A nanobody against a Pseudomonas response regulator

The binder covers a mostly helical surface near the C-terminal end of the target sequence, where charged and polar side chains lie beside a short, more hydrophobic loop. The target is a DNA-binding transcriptional response regulator from Pseudomonas, possibly just one domain of it, and the binder is a 121-residue nanobody.

Target sequence: MRELANAAERQTLGLEMTPPQADTQLPGHSLAARQEAFEAQCLRASLTRHKGDIKAVLNELQLPRRTLNEKMQRHALVREMFLG

Starting nanobody: QVQLVESGGGLVQAGGSLRLSCAASGFTSSNYSHHWYRQAPGKEREWVAAINWEYGYIHYADSVKGRFTISRDNAKNTVYLQMNSLKPEDTAVYYCNVYEPGDSGYSAHYWGQGTQVTVSA

Here is the predicted structure of the unmutated complex.
Amino acid sequence: MRELANAAERQTLGLEMTPPQADTQLPGHSLAARQEAFEAQCLRASLTRHKGDIKAVLNELQLPRRTLNEKMQRHALVREMFLG
Amino acid sequence: QVQLVESGGGLVQAGGSLRLSCAASGFTSSNYSHHWYRQAPGKEREWVAAINWEYGYIHYADSVKGRFTISRDNAKNTVYLQMNSLKPEDTAVYYCNVYEPGDSGYSAHYWGQGTQVTVSA
Repeated sequence: MRELANAAERQTLGLEMTPPQADTQLPGHSLAARQEAFEAQCLRASLTRHKGDIKAVLNELQLPRRTLNEKMQRHALVREMFLG
Repeated sequence: QVQLVESGGGLVQAGGSLRLSCAASGFTSSNYSHHWYRQAPGKEREWVAAINWEYGYIHYADSVKGRFTISRDNAKNTVYLQMNSLKPEDTAVYYCNVYEPGDSGYSAHYWGQGTQVTVSA
């Protein structure tokens, strides 16, 4: 089971939910935390399905290129993670 | 101008630990991601770990999960890779790499010179 930030549901003492290796201040089920988790999951799923083909990801997610770039940077995702 | 300097490599016995550092300078934005890559002799470079500088989201390659930990020190503008339970298969040159949003499309990679990690049986 992956316990990385991509689960994105984070639990903290007053900040945010983190993977089991860390505490943050936010409740683990806050709307903001759930939105972050869902966005990350969508990005990872599309990148995995298309093996890092950015054009295919843009088409599937219906995002402008700049928006996809900004979201990938936010979640620390790069295409090299998905080339297999 | 952007500069990345890796340090902390060396020779270590299997089961041992090392901590790599990547000191960064010249960045004006806080929304970038740091990555570690490694390349063993005769093999293709492989991605190891990632952290977003501003938001702190973290990912690891399956081969290093549970053994390696990436972290950052914002005051020193430095990213670390703590490598525990090292195996001979971890022997490689480790490279620090940075992406910035909006820099030349997808081509805005900044690379360090690399630091050698050698894990003996």

Every structure and binding outcome here comes from prediction, and none is measured. Residues are numbered sequentially along each chain, without an antibody numbering scheme. All replacements are in the nanobody, and each mutant is built on and compared with the template, meaning the best design so far.

1. Q: Does S29→D leave the nanobody binding better or worse than the template? A: Worse, by prediction. S29 in CDR1 has no steady contact with the target, yet with aspartate there the mutant cannot be placed with confidence. The contacts do not explain the loss.

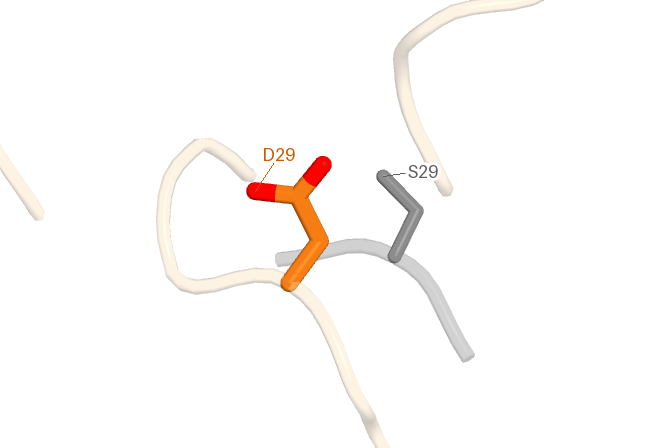
S29→D, with no target residue near enough to draw; close-ups show the old side chain in gray, the new one in orange and target residues in blue. In every panel, a dashed line is a polar contact in that particular model; a bond that most other predictions lack is treated as absent in the text.

2. Q: What is the binding verdict on N52→Y with G56→N? A: Unfavorable, with far weaker predicted binding. In CDR2, N52 hydrogen-bonds to the backbone of target Q73 and rests against R74 and A76, while G56 only grazes target R10. No reliable pose emerges. Tyrosine may be too large for the asparagine's place, though either replacement could be responsible.

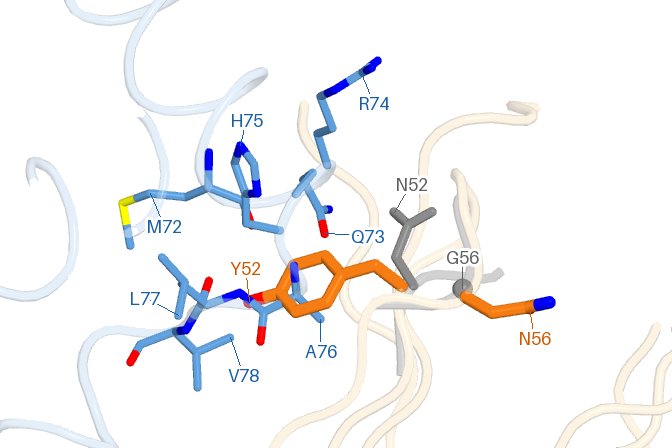
N52→Y and G56→N laid onto the template's pose, beside target residues M72 to V78.

3. Q: Is H59→Y with Y106→L a gain, a loss or neutral for binding? A: A predicted loss. H59 in CDR2 hydrogen-bonds to the backbone of target H75 and lies against A76, L77 and M81. Y106 in CDR3 both contacts and hydrogen-bonds to target R65. The mutant's placement is uncertain. Tyrosine may overfill the histidine's site, and leucine has no side-chain group for hydrogen bonding, but the two effects cannot be separated.

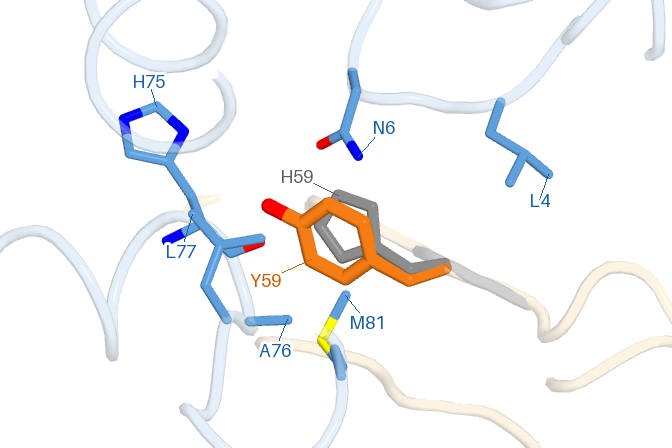
H59→Y laid onto the template's pose, near target H75, A76, L77 and M81.

4. Q: True or false: would I51→V with G56→W outperform the template? A: False, it is predicted to underperform. Both CDR2 positions are marginal to the interface, with I51 brushing target A76 and G56 brushing R10. The mutant finds no convincing pose. Glycine allows backbone angles that other residues resist, so the cost may lie in the loop's shape.

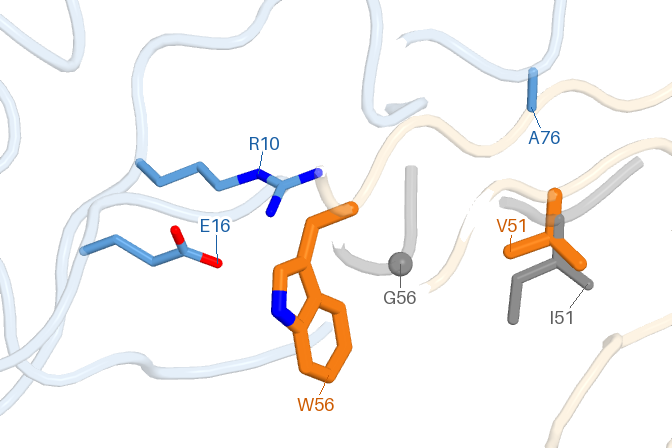
G56→W and I51→V laid onto the template's pose, with target R10, E16 and A76.

5. Q: Briefly, what does Y32→W do to binding? A: It impairs predicted binding. Y32 in CDR1 makes only slight contact with target Q73, and tryptophan leaves the complex poorly defined. The larger ring may disturb the loop, although the contacts offer little evidence.

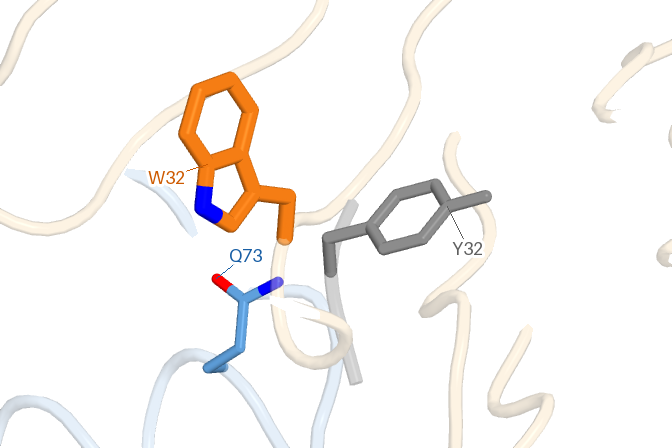
Y32→W beside target Q73.

6. Q: Does E100→T improve binding? A: No, it makes modelled binding worse. E100 in CDR3 sits at the fringe of target Q73. Threonine removes the charge and puts a branch next to the backbone, and no dependable pose results. So faint an original contact does not account for this.

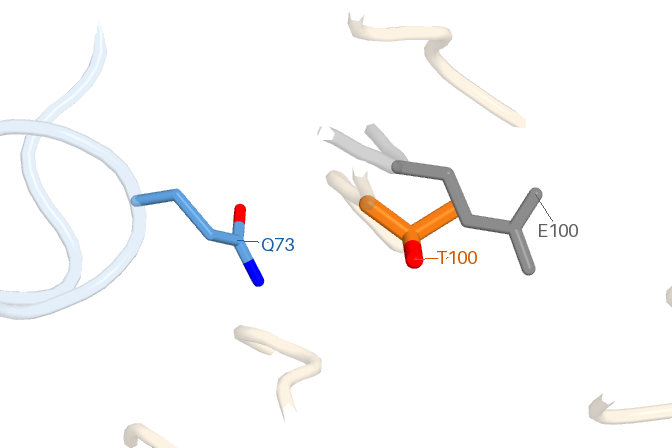
E100→T beside target Q73.

7. Q: Is binding better or worse with Y55→G and Y57→I? A: Neither; predicted binding looks about equal. In CDR2, Y55 lies against target R74 and hydrogen-bonds to it, while Y57 hydrogen-bonds to target E36 and contacts R74 and H75. Of these, only isoleucine's contact with H75 remains. The pose shifts: binder N52 moves its hydrogen bond from the backbone of target Q73 to that of R74 and stops packing on R74, and Y106 stops packing on target R65. Binder P101 and G102 pick up target N69, which may compensate. The template stays.

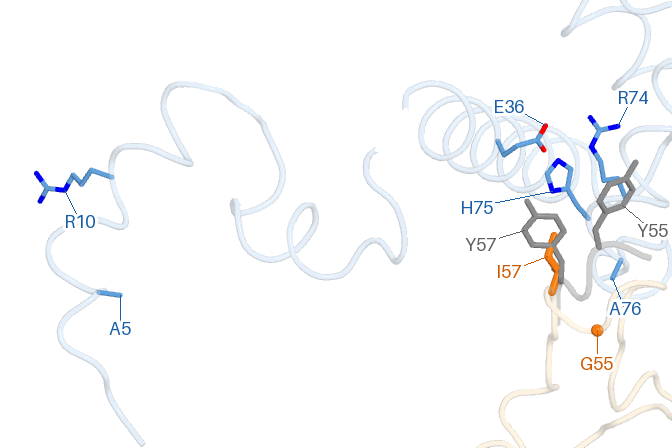
Y55→G and Y57→I, with target residues including E36, R74 and H75.

8. Q: What is the verdict on G56→D? A: Unfavorable, with weaker binding expected. G56 scarcely reaches target R10, and the aspartate mutant has no trustworthy pose. This replacement stands alone, so it supports the inference that CDR2 benefits from glycine's freedom here.

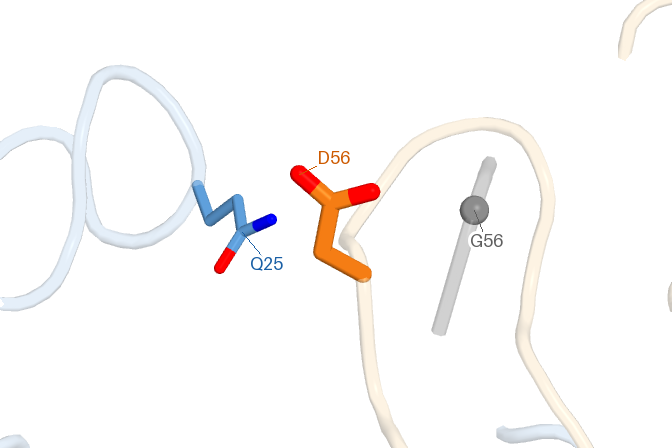
G56→D with target Q25.

9. Q: Gain, loss or neutral: where does P101→A with G102→L fall? A: A predicted gain. In CDR3, P101 rests on target Q73 and G102 has no lasting contact. A101 nestles against target N69, E70 and Q73 and forms a backbone hydrogen bond to Q73, while L102 just reaches R66. Unlike proline, alanine has a backbone NH and no constraining ring, which may help, though the credit belongs to the pair. As the pose shifts, binder N31 hydrogen-bonds through its backbone to target Q73, and Y37 and W47 engage target E80. Binder S33 loses its bond to Q73, and Y106 its packing on R65. This mutant becomes the template.

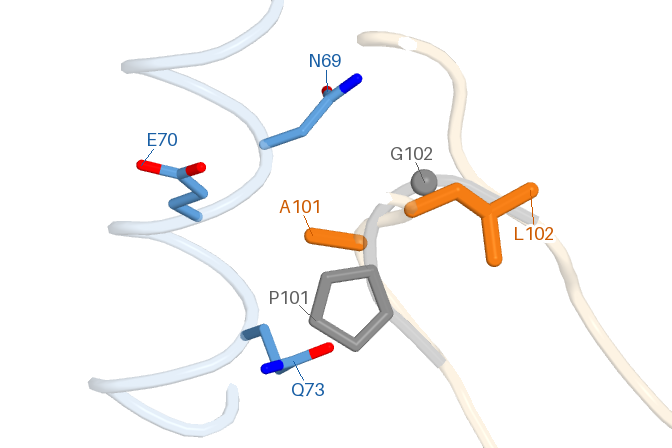
P101→A and G102→L with target N69, E70 and Q73.

10. Q: True or false: would Y57→A with S107→K beat the template? A: False, it is expected to bind less well. Y57 now hydrogen-bonds to target E36 and H75 and lies against both and R74, whereas alanine keeps only a contact with H75. In CDR3, position 107 skims target N69 with either side chain. Binder Y99 gains a bond to the N69 backbone, but H109 leaves target V78. Mutant 7 gives up Y57 without a penalty, so the missing ring is not a sufficient explanation.

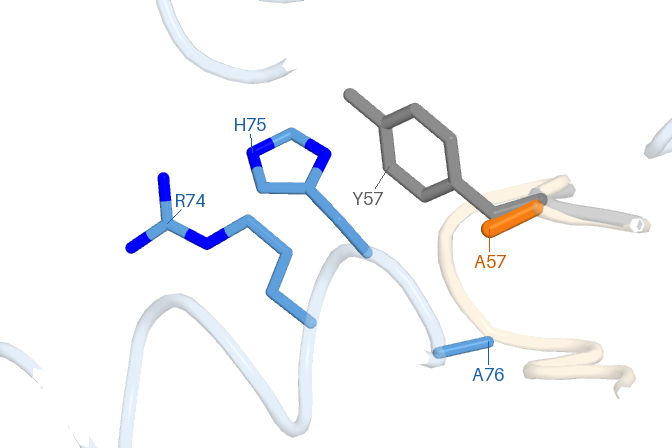
Y57→A beside target R74, H75 and A76, with the old binder laid onto the new pose.

11. Q: In short, how does I58→T affect binding? A: It severely impairs predicted binding. I58 in CDR2 has no regular contact with the target, yet the threonine mutant cannot be positioned reliably. The contacts are no guide; the hydrophobic isoleucine may help support the loop.

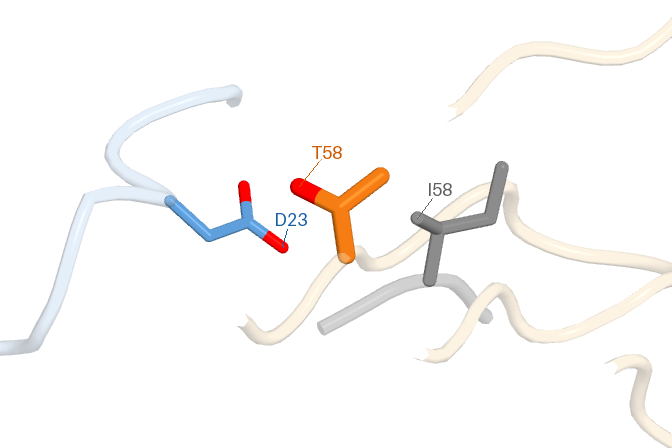
I58→T with target D23.

12. Q: Does N52→S improve binding? A: No, predicted binding is far worse. N52 hydrogen-bonds to the backbone of target Q73 and leans on R74, and serine leaves no credible pose. Serine can hydrogen-bond too, but is shorter. Together with mutant 2, this suggests the site needs asparagine's particular length and amide group.

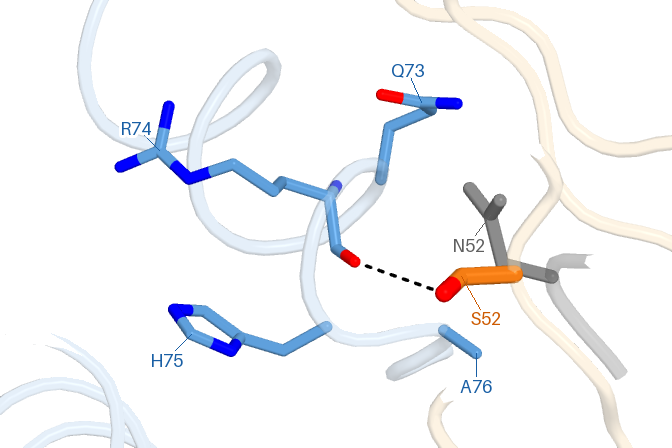
N52→S beside target Q73, R74, H75 and A76.

13. Q: Do Y32→N and L102→I leave the nanobody binding more or less tightly than the template? A: Much less tightly, by prediction. Y32 only brushes target Q73, L102 only brushes R66, and the mutant's pose is unresolved. Either replacement may be responsible. Both larger and smaller residues at 32 now appear in weaker mutants, hinting that tyrosine helps shape CDR1.

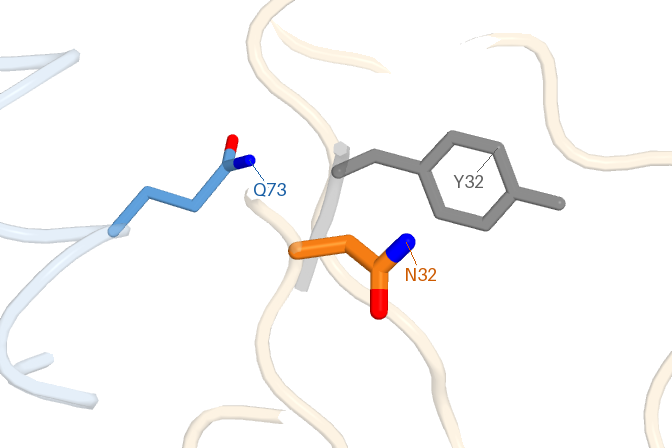
Y32→N beside target Q73.

14. Q: What is the binding verdict on E100→K? A: Favorable, with stronger predicted binding. Lysine grazes target Q73 just as glutamate does, and binder Y106 settles back against target R65. No new salt bridge appears. Since threonine fares worse here, removing the negative charge is evidently not enough; lysine's length or positive charge may help arrange CDR3. K100 joins the template.

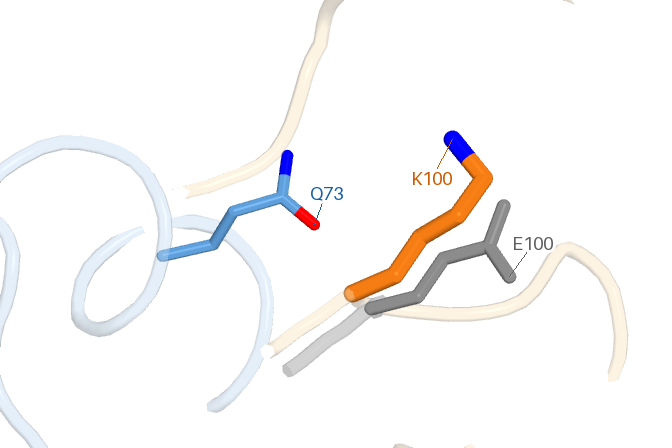
E100→K beside target Q73.

15. Q: Is S33→Y with G105→Q a gain, a loss or neutral? A: A large predicted loss. S33 in CDR1 sits against target A76, and the backbone of G105 in CDR3 hydrogen-bonds to target N69. No clear pose survives. Both replacements add bulk where the chains come close, so crowding at either site is plausible.

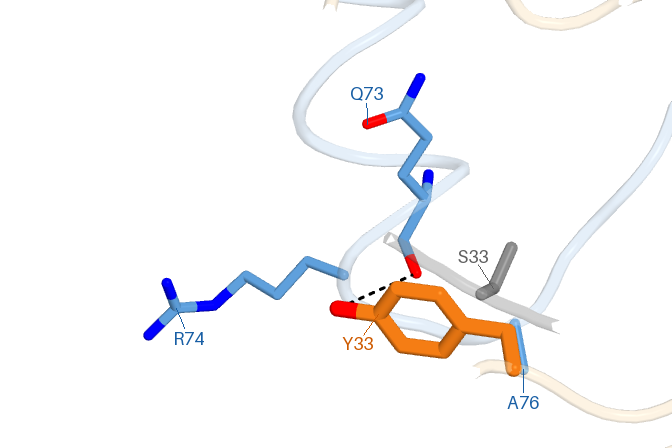
S33→Y with target Q73, R74 and A76.

16. Q: True or false: would N31→D with S107→A outperform the template? A: True, it is predicted to. D31 in CDR1 keeps the asparagine's backbone and side-chain hydrogen bonds to target Q73, and A107 rests on target N69 as the serine does. The pose shifts, but these unchanged contacts do not explain the gain. Aspartate may accept a hydrogen bond more strongly, or alanine may suit the packing better. Both replacements carry forward.

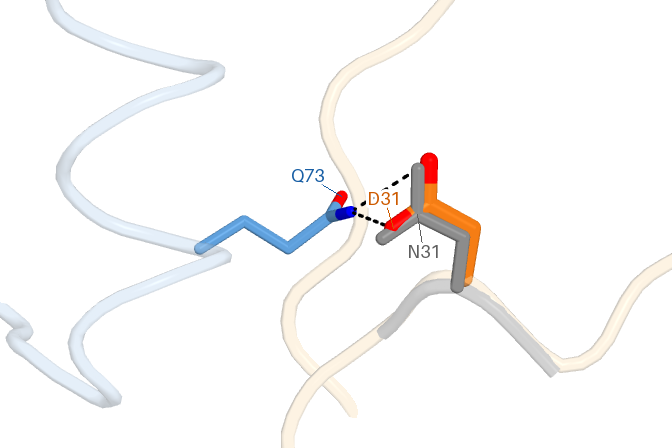
N31→D beside target Q73.

17. Q: Briefly, what do I51→Y and G56→W do to binding? A: They impair it in the prediction. Y51 only skims target A76, like the isoleucine. W56 reaches target A7 and P19, where glycine has no steady partner, but the pose moves and binder N52 stops packing on target R74. The new contact apparently does not repay the disturbance to CDR2, in line with the other replacements of G56.

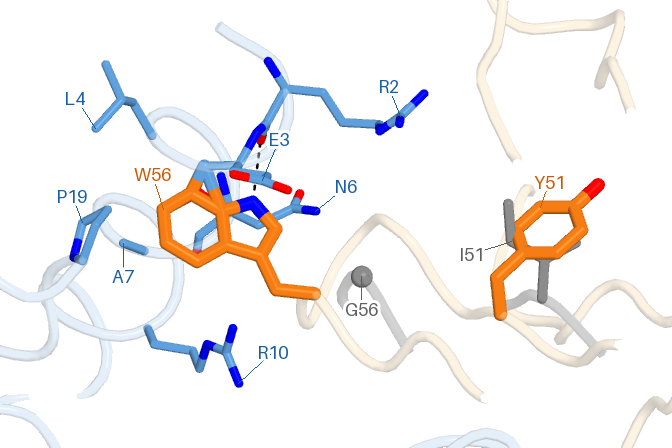
G56→W and I51→Y, with target residues including A7, R10 and P19.

18. Q: Does I58→T with Y106→D improve binding? A: No, computed binding is worse. Position 58 stays clear of the target. Y106 lies against target R65, whereas the shorter aspartate hardly reaches R65 or N69. In the shifted pose, binder D103 forms a salt bridge with target R66, yet the mutant still falls short. I58→T is harmful alone in mutant 11, so the loss cannot be assigned to Y106→D.

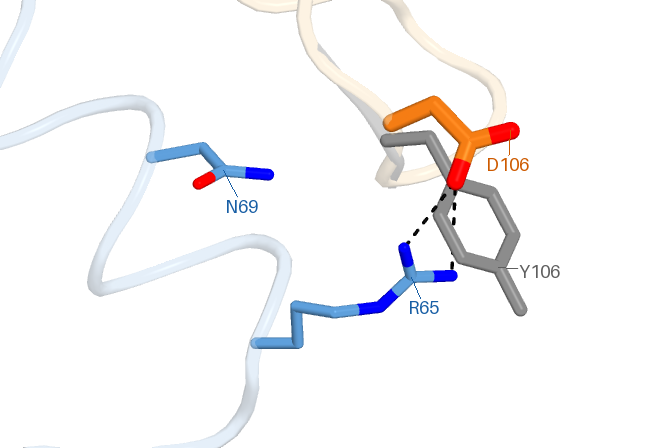
Y106→D with target R65 and N69.

19. Q: With Y55→G and Y57→I, does the nanobody hold the target more or less firmly than the present template? A: Neither; predicted binding is about level. The tyrosines' hydrogen bonds to target E36, R74 and H75 disappear, leaving I57 against H75. The pose shifts, binder N52 loses its bond to the Q73 backbone and its packing on R74, and binder H35 gains contact with target A76. The tie suggests these tyrosines contribute less than their contacts imply. The template stays.

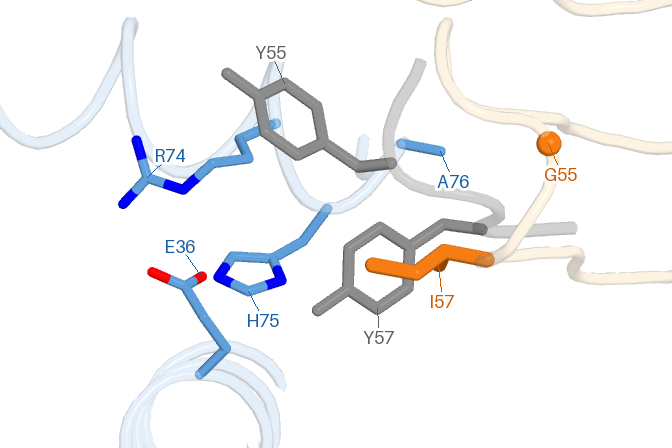
Y55→G and Y57→I with target E36, R74, H75 and A76.

The best design overall is mutant 16, carrying N31→D, E100→K, P101→A, G102→L and S107→A. It is predicted to bind far better than the starting nanobody, and its interface is modelled with confidence.

Final nanobody: QVQLVESGGGLVQAGGSLRLSCAASGFTSSDYSHHWYRQAPGKEREWVAAINWEYGYIHYADSVKGRFTISRDNAKNTVYLQMNSLKPEDTAVYYCNVYKALDSGYAAHYWGQGTQVTVSA

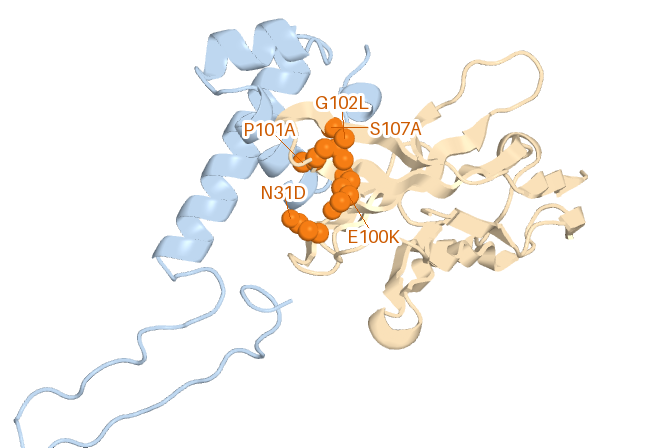
The final complex, with the target in pale blue, the nanobody in pale orange and side chains that differ from the start as orange spheres.

What does this target want from a binder? The predictions favor hydrogen-bonding partners around target Q73 and R74, supplied by binder D31, N52 and the backbone of A101. Asparagine at 52 has particularly clear support. Along the target helix at N69 and E70, they favor small residues in CDR3, namely A101, G105 and A107, with the Y106 ring against target R65. Lysine is preferred at 100 despite its slight contact.

The target's A76, L77, V78 and M81 are covered by small binder residues, S33 and A50, and by the rings of H35, W47, H59, Y99 and H109. H59 also hydrogen-bonds to target R44 and the H75 backbone, and framework Y37 to target E80. Most of these positions are never varied, so their roles rest on the modelled structure. Binder Y55 and Y57 cover target E36, R74 and H75, but glycine and isoleucine together serve about as well.

The predictions argue against shortening N52 and, on evidence from paired replacements only, against adding bulk at 33, 52, 59 or 105. They also favor keeping S29, Y32, G56 and I58, where single replacements weaken modelled binding even though these residues have little or no contact with the target.